Varying a minibinder against a bacterial uridylyltransferase

The starting design is a 75-residue minibinder that lays one of its strands alongside a strand of its target, the bifunctional uridylyltransferase/uridylyl-removing enzyme of Alphaproteobacteria. All structures and outcomes here are computed predictions, without experimental confirmation.

Target sequence: MRPSPRTHDPQSIRCPIRAVTELTILATDHPWLLSIIAGACASAGANIVDAQIYTTTDGRALDTISISREYDRDDDEGRRATRIGEMIEQVLEGKLRLPEAVAKRAVRSKARPFVVEPEVTVDNQWSDRYTVIEVSGLDRPGLLHQLTTAISKLNLNIASAHVATFGERARDVFYVTDLLGAQITAPTRQAAIKSALLHLLSSEDQAAKPAA

Starting design: GPSMPVGPHQMFLAFYLEDGTPILIWVQFLNPEEDQANREEADASEDGAERLRQRILKTVLRLHPEYKEYQRALQ

Predicted starting complex, target first:
Amino acid sequence: MRPSPRTHDPQSIRCPIRAVTELTILATDHPWLLSIIAGACASAGANIVDAQIYTTTDGRALDTISISREYDRDDDEGRRATRIGEMIEQVLEGKLRLPEAVAKRAVRSKARPFVVEPEVTVDNQWSDRYTVIEVSGLDRPGLLHQLTTAISKLNLNIASAHVATFGERARDVFYVTDLLGAQITAPTRQAAIKSALLHLLSSEDQAAKPAA
Amino acid sequence: GPSMPVGPHQMFLAFYLEDGTPILIWVQFLNPEEDQANREEADASEDGAERLRQRILKTVLRLHPEYKEYQRALQ
């Protein structure tokens, strides 16, 4: 039985139709793998628009990541995908530190002329298998990497993510469980999730109000 | 890096950690209609994303049977 529709259906979050480069990645399971992938993408200038996460029965990760196409030629997209793969390998080997690479790209962000009120919801009614976390706030380079890092620090498994940007507003939906595969039902834990993600959304992107 | 062409609008990347563990990446360059179809399938139900993942897995193993040793792991 589906719950009653909310005013704001999380599954209605969709990017405009556009060309994508789809990466299906089979790799050693790592508790931070999605954040590593997101950081590698951000470092390569790639915008993730969808992520579907699976762990195989022997514990390996099988992830499908869609990034917006940047280049008209497949060869140029292929070079970017290769660079993303190289960065993932280097991080998994301990040879590259993604926070530094992502931070260097983020430093080039110009002043934000908009104020976007951060919003986080944690919902167990939309799905009976997953806790649905919706975040909304001012978009910035590396935001998905930072969000997925924070979610992993909270000992949550991300089963899938839907990513969208509408103007200057990012709106991301994460389907998560605890490390045992169960929904997050404890109110104190739900509050901790909301607080951590709101803090992250508030601390870097609330610099300016829109003129209009 | 170790890329292999697998056909038009696709490529395959293989990287190996020092212990020999592979990182395998199947890359597809999708037009908007193909992307929309994949996204609609993934969003149709909670099981839609799993069905899409399994179709991708079947395609990879059909085109690259040398990776069949990972078949149990991919289940």
């Amino acid at each position: 039985m589906r719950p009653s529709p909310r005013t704001h259906d999380p599954q209605s979050i969709r990017c405009p139709i556009r060309a994508v480069t789809e990466l299906t990645i089979l790799a050693t399971d790592h508790p931070w793998l999605l954040s590593i992938i997101a950081g590698a993408c951000a470092s390569a200038g790639a915008n993730i628009v969808d992520a579907q996460i699976y762990t195989t029965t022997d514990g390996r990760a099988l992830d499908t990541i869609s990034i917006s196409r940047e280049y008209d030629r497949d060869d140029d997209e292929g070079r970017r995908a290769t660079r993303i793969g190289e960065m993932i390998e280097q991080v998994l080997e301990g040879k590259l530190r993604l926070p530094e690479a992502v931070a260097k790209r983020a430093v080039r962000s110009k002043a934000r002329p908009f104020v976007v009120e951060p919003e986080v919801t944690v919902d167990n009614q939309w799905s009976d298998r997953y806790t649905v976390i919706e975040v909304s706030g001012l978009d910035r380079p590396g935001l998905l990497h930072q969000l997925t890092t924070a979610i992993s620090k909270l000992n949550l498994n991300i089963a899938s993510a839907h990513v969208a940007t509408f103007g200057e507003r990012a709106r991301d939906v994460f389907y998560v469980t605890d490390l045992l595969g169960a929904q997050i039902t404890a109110p104190t834990r739900q509050a901790a999730i909301k607080s951590a993600l709101l803090h992250l959304l508030s601390s870097e992107d609330q610099a300016a109000k829109p003129a209009a | 890096g170790p890329s292999m062409p697998v056909g038009p609008h696709q490529m395959f990347l293989a990287f190996y950690l020092e212990d020999g563990t592979p990182i395998l990446i199947w890359v597809q360059f999708l037009n908007p209609e193909e992307d929309q179809a994949n996204r609609e399938e993934a969003d149709a139900s909670e099981d839609g994303a799993e069905r899409l993942r399994q179709r991708i897995l079947k395609t990879v193993l059909r085109l690259h049977p040398e990776y069949k040793e990972y078949q149990r792991a991919l289940q």

Binder residues Leu24, Trp26, Gln28 and Leu30, in the second strand, form backbone hydrogen bonds with target Leu26, Thr24, Glu22 and Val20, respectively. Side chains from the binder's first and second strands meet the target helix spanning Asp74 to Glu93, while the binder's helices lie against the target's sheet and nearby loops. This design is the first incumbent, and each candidate is compared with the incumbent of the moment.

Does Phe29→Asp, in the binder's second strand, favor binding or disfavor it? The prediction disfavors it, and Phe29 stays. The ring rests against target Thr21, Asp74, Glu77 and Gly78. Aspartate instead makes a hydrogen bond to Thr21 and a salt bridge with target Arg69, but sits near the negative Asp74. Lost packing and repulsion probably outweigh these gains, even with a new salt bridge between binder Arg39 and target Asp50.

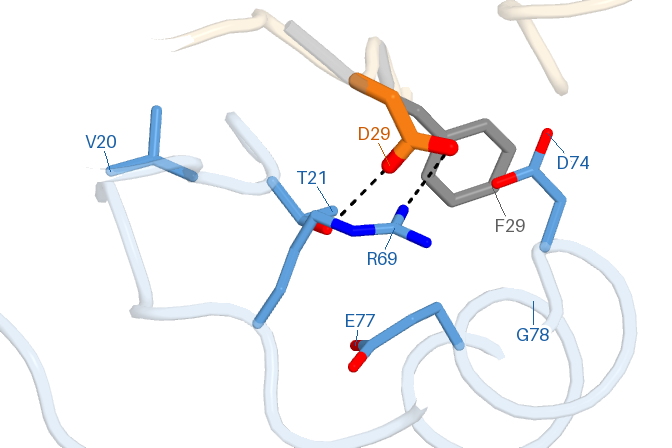
Phe29→Asp, with the old side chain in gray, the new one in orange, and target residues including Thr21, Arg69 and Asp74 in blue. Only one of the repeated predictions is pictured each time, with dashes for its possible hydrogen bonds; the discussion ignores those that don't recur across predictions.

How does Asp43→Ser, in the binder's first helix, change affinity? It probably leaves it unchanged, so the incumbent stands. Aspartate forms a salt bridge with target Arg14, which serine only grazes. That bridge appears to contribute little.

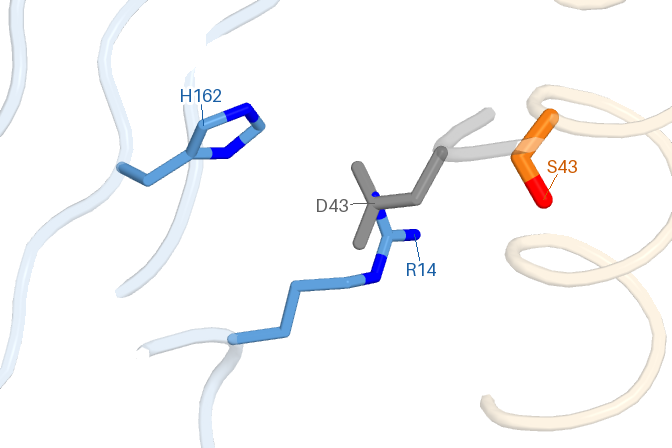
Asp43→Ser, shown with target Arg14 and His162.

True or false: with the loop mutation Glu18→Lys, the binder holds the target less well than the incumbent does. False; predicted binding is about the same, and Glu18 stays. Lysine gives up packing against target Glu93 and a salt bridge with target Lys95, but also removes a negative charge from beside Glu93. These effects may cancel or simply be small. The backbone hydrogen bond to Glu93 survives.

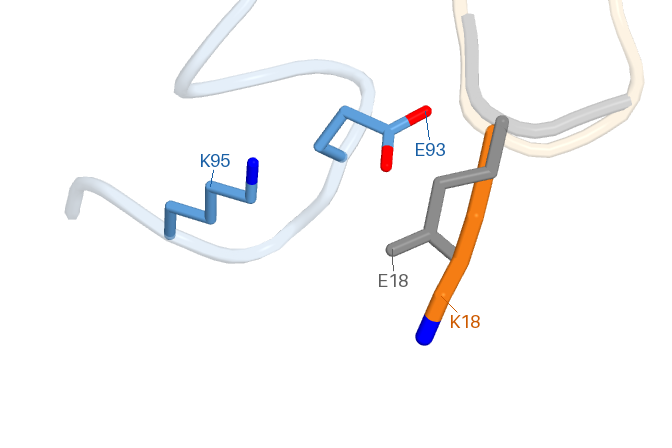
Glu18→Lys beside target Glu93 and Lys95.

Does the Glu18→Asp candidate bind more tightly or more loosely than the incumbent? Neither; it is expected to bind about as well and is set aside. The shorter acid loses the same packing and salt bridge, while keeping both the backbone hydrogen bond and the like charge near target Glu93. Together with the lysine result, this suggests that the side chain here matters little.

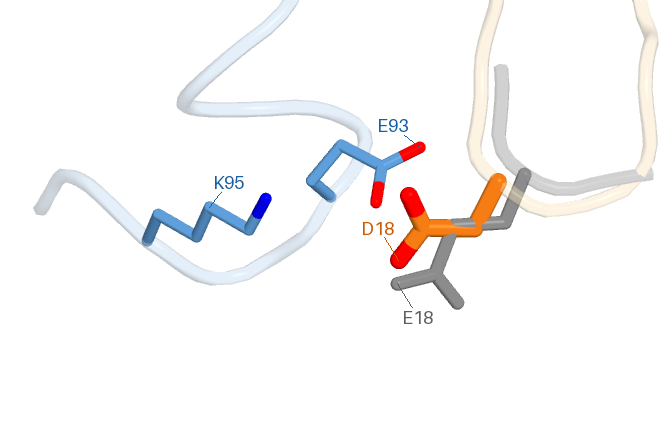
Glu18→Asp beside target Glu93 and Lys95.

Should Glu46→Tyr, in a binder loop, go into an affinity-maturation round? It is optional; computed binding seems unaffected, and it is not carried forward. Glutamate lies near the similarly charged target Asp128. Tyrosine removes that pairing but finds no lasting partner, and binder Arg53 loses its packing against target Tyr54.

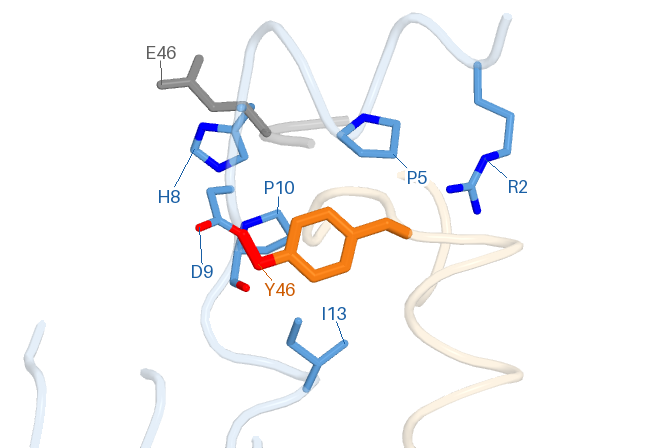
Glu46→Tyr, with the old binder laid onto the new pose and target residues including His8, Asp9 and Pro10.

Does Asp35→Val, in the binder's first helix, favor binding or disfavor it? The prediction favors it, and this candidate becomes the incumbent. Aspartate lies against target Val20, whereas valine reaches both Val20 and Ile17. A branched hydrocarbon probably suits this nonpolar patch better than a carboxylate, which is costly to shield from water.

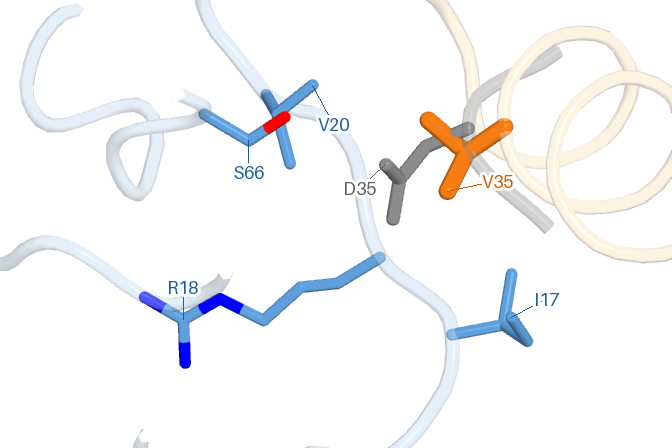
Asp35→Val among target Ile17, Arg18, Val20 and Ser66.

How does Phe29→Tyr change affinity, now that Val35 is in place? It probably leaves it unchanged, and Phe29 stays. Both rings nestle against target Thr21, Asp74, Glu77 and Gly78. Set beside the aspartate result, this suggests that the site rewards a large ring and gains nothing evident from a hydroxyl.

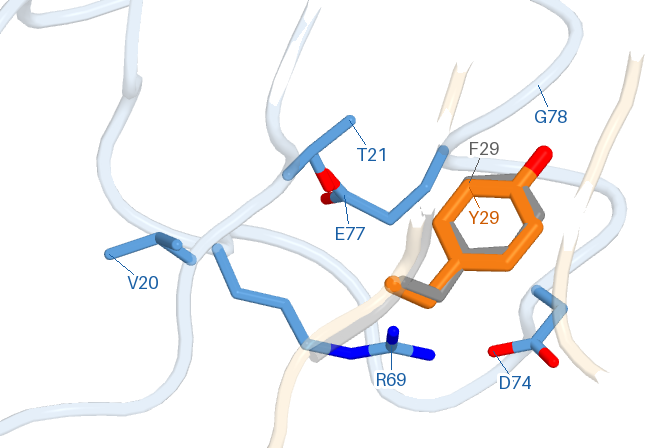
Phe29→Tyr, shown with target Thr21, Asp74, Glu77 and Gly78.

True or false: Arg39→Glu, in the binder's first helix, weakens binding. False; modelled binding is about as good, and the incumbent stands. Arginine leans on target Arg14 and Ile17 and hydrogen-bonds to the backbone of target Cys15, while glutamate only brushes Arg14 and Ile17. Relief of repulsion from Arg14, or a new hydrogen bond between binder Tyr67 and target Arg60, may offset the loss.

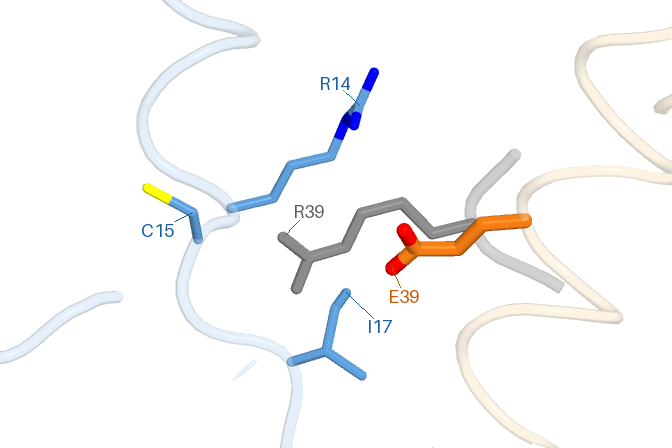
Arg39→Glu near target Arg14, Cys15 and Ile17.

Does Val27→Ser, in the second strand, make the binder hold on more tightly or more loosely? Far more loosely, by prediction, so Val27 stays. Valine fits against Leu23 on the target's strand and Ala81 on its helix. The serine candidate cannot be placed reliably on the target, so its contacts are unknown. A small polar group probably suits this nonpolar spot poorly, and may also make the strand less stable.

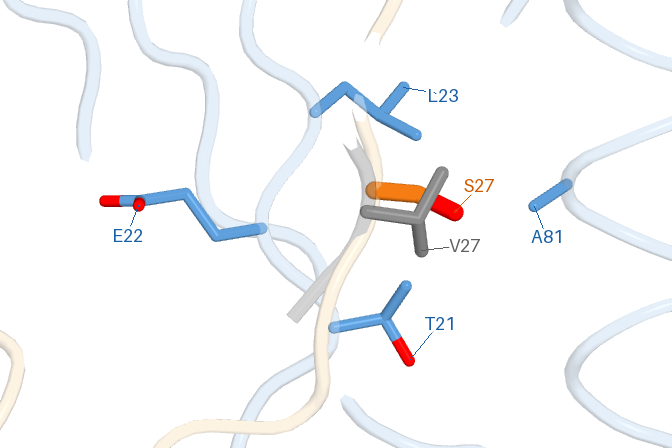
Val27→Ser, shown with target Thr21, Glu22, Leu23 and Ala81.

Should Ile56→His, in the binder's second helix, go into an affinity-maturation round? Yes; it is predicted to boost binding, and it joins Val35 in the incumbent. Ile56 makes only glancing contact with target Thr24 in the preceding incumbent. Histidine settles against that threonine, and so now does binder Val60. The flat, partly polar ring may help the helix sit more snugly on the target's sheet.

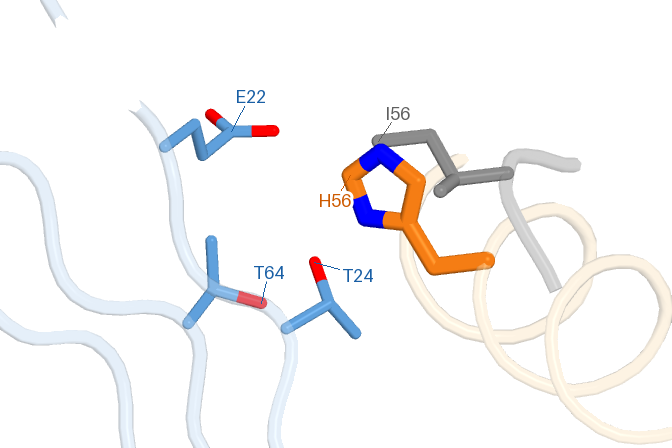
Ile56→His near target Glu22, Thr24 and Thr64.

Does Phe15→Met, in the binder's first strand, favor binding or disfavor it? Neither, the prediction suggests, and Phe15 stays. The ring covers Gly85, Glu86 and Glu89 on the target helix. Methionine loses Glu86 but keeps the others, so a flexible nonpolar chain seems sufficient to cover the surface that glycine leaves open.

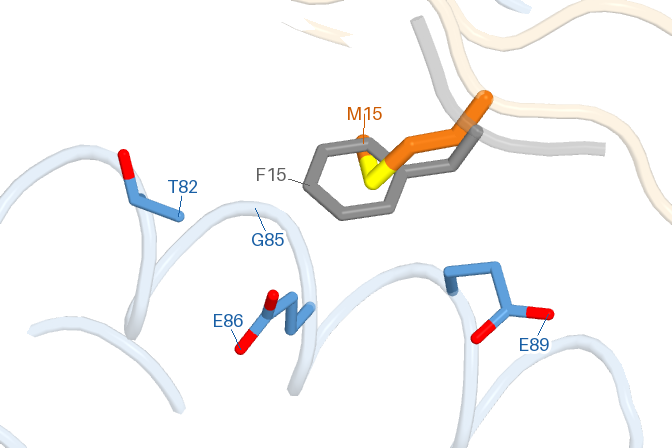
Phe15→Met beside target Thr82, Gly85, Glu86 and Glu89.

How does Met11→Tyr, in the same strand, change affinity? It probably leaves it unchanged, and Met11 is retained. Either side chain rests on target Gly78, and the larger ring picks up no further partner.

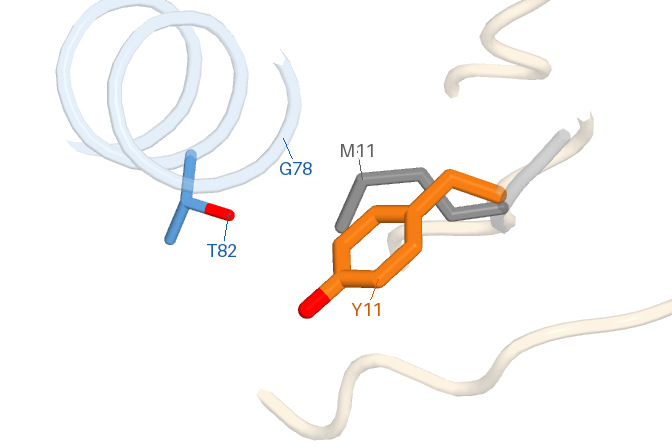
Met11→Tyr beside target Gly78 and Thr82.

True or false: with the loop mutation His9→Gly, the binder no longer matches the incumbent. False; it is expected to bind about as well, and His9 stays. Histidine hydrogen-bonds to target Asp74, which glycine hardly reaches. The bond seems dispensable, perhaps because water can satisfy these polar groups just as well.

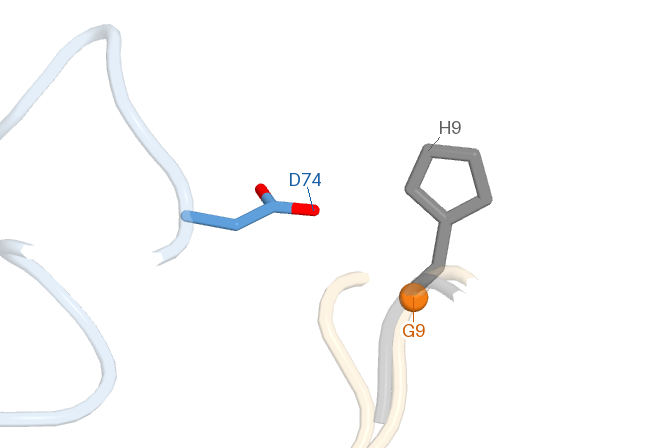
His9→Gly near target Asp74.

Does Asn31→Thr, in the loop after the binder's second strand, tighten or loosen binding? Neither; computed binding is similar, and the incumbent stands. Both residues merely skim target Ala19. Binder Gln36 also loses its packing against target Ile17, at no apparent cost.

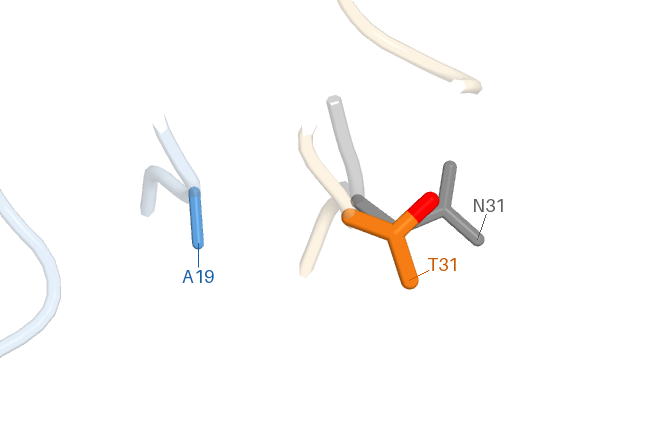
Asn31→Thr near target Ala19.

Should Leu74→Tyr, in the binder's third helix, go into an affinity-maturation round? It is optional; predicted binding seems unaffected, and Leu74 stays. Leucine has only marginal contact with target Arg60, and tyrosine has no consistent contact with the target, so this position probably lies outside the working interface.

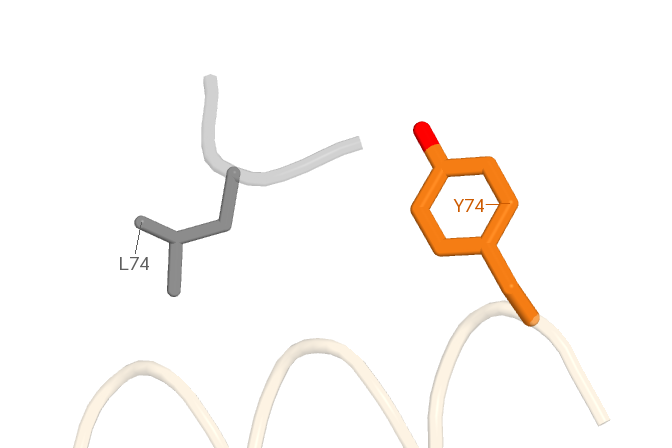
Leu74→Tyr, with the old binder laid onto the new pose and no target residue close enough to be drawn.

Does Val27→Ile favor binding or disfavor it? Neither, by prediction, and the binder keeps Val27. Isoleucine still presses against target Ala81, though no longer against Leu23. Unlike serine, it preserves a branched, nonpolar side chain well suited to a strand, which probably explains why it is tolerated.

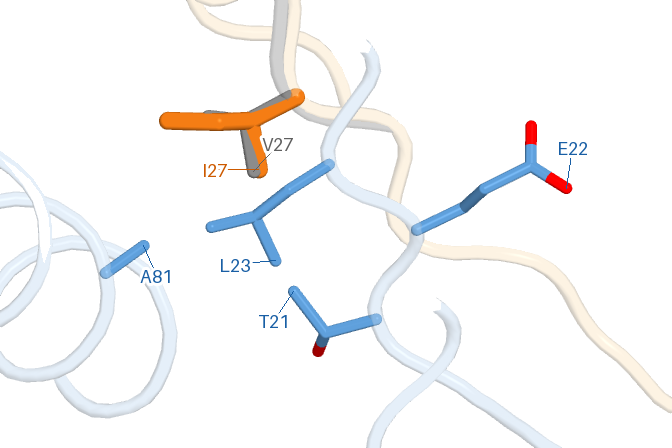
Val27→Ile, shown with target Thr21, Glu22, Leu23 and Ala81.

The best design overall carries Asp35→Val and Ile56→His, and it is predicted to bind far better than the start.

Final design: GPSMPVGPHQMFLAFYLEDGTPILIWVQFLNPEEVQANREEADASEDGAERLRQRHLKTVLRLHPEYKEYQRALQ

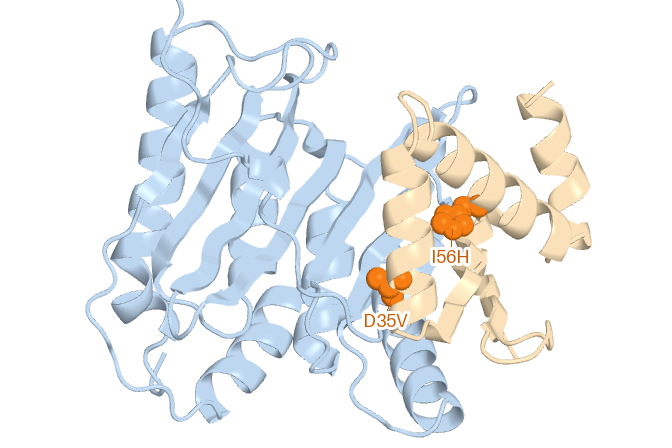
The whole final complex, with the target in pale blue, the binder in pale orange, and the side chains of binder Val35 and His56 as orange spheres.

Against this target, the predictions favor a binder whose strand pairs with the target's Val20 to Leu26 stretch and sets nonpolar side chains against the neighboring helix. Binder position 27 does well with valine or isoleucine near target Ala81, and position 29 with phenylalanine or tyrosine near target Thr21 and Gly78. Binder positions 11 and 15 cover the helix's glycines with either methionine or an aromatic ring. Binder Ile23 and Ile25 extend the packing, although no candidate tests them.

In the binder's helices, the predictions prefer histidine to isoleucine at 56, against target Thr24, and valine to aspartate at 35, near target Ile17 and Val20. Val35 is not among the clear contacts in the final, confidently modelled interface, so packing remains a tentative explanation for its benefit. The polar contacts of binder positions 9, 18, 39 and 43 each appear expendable when changed alone. What the predictions chiefly discourage is a small polar or charged residue at 27 or 29, even where, as at 29, it brings a new hydrogen bond and salt bridge.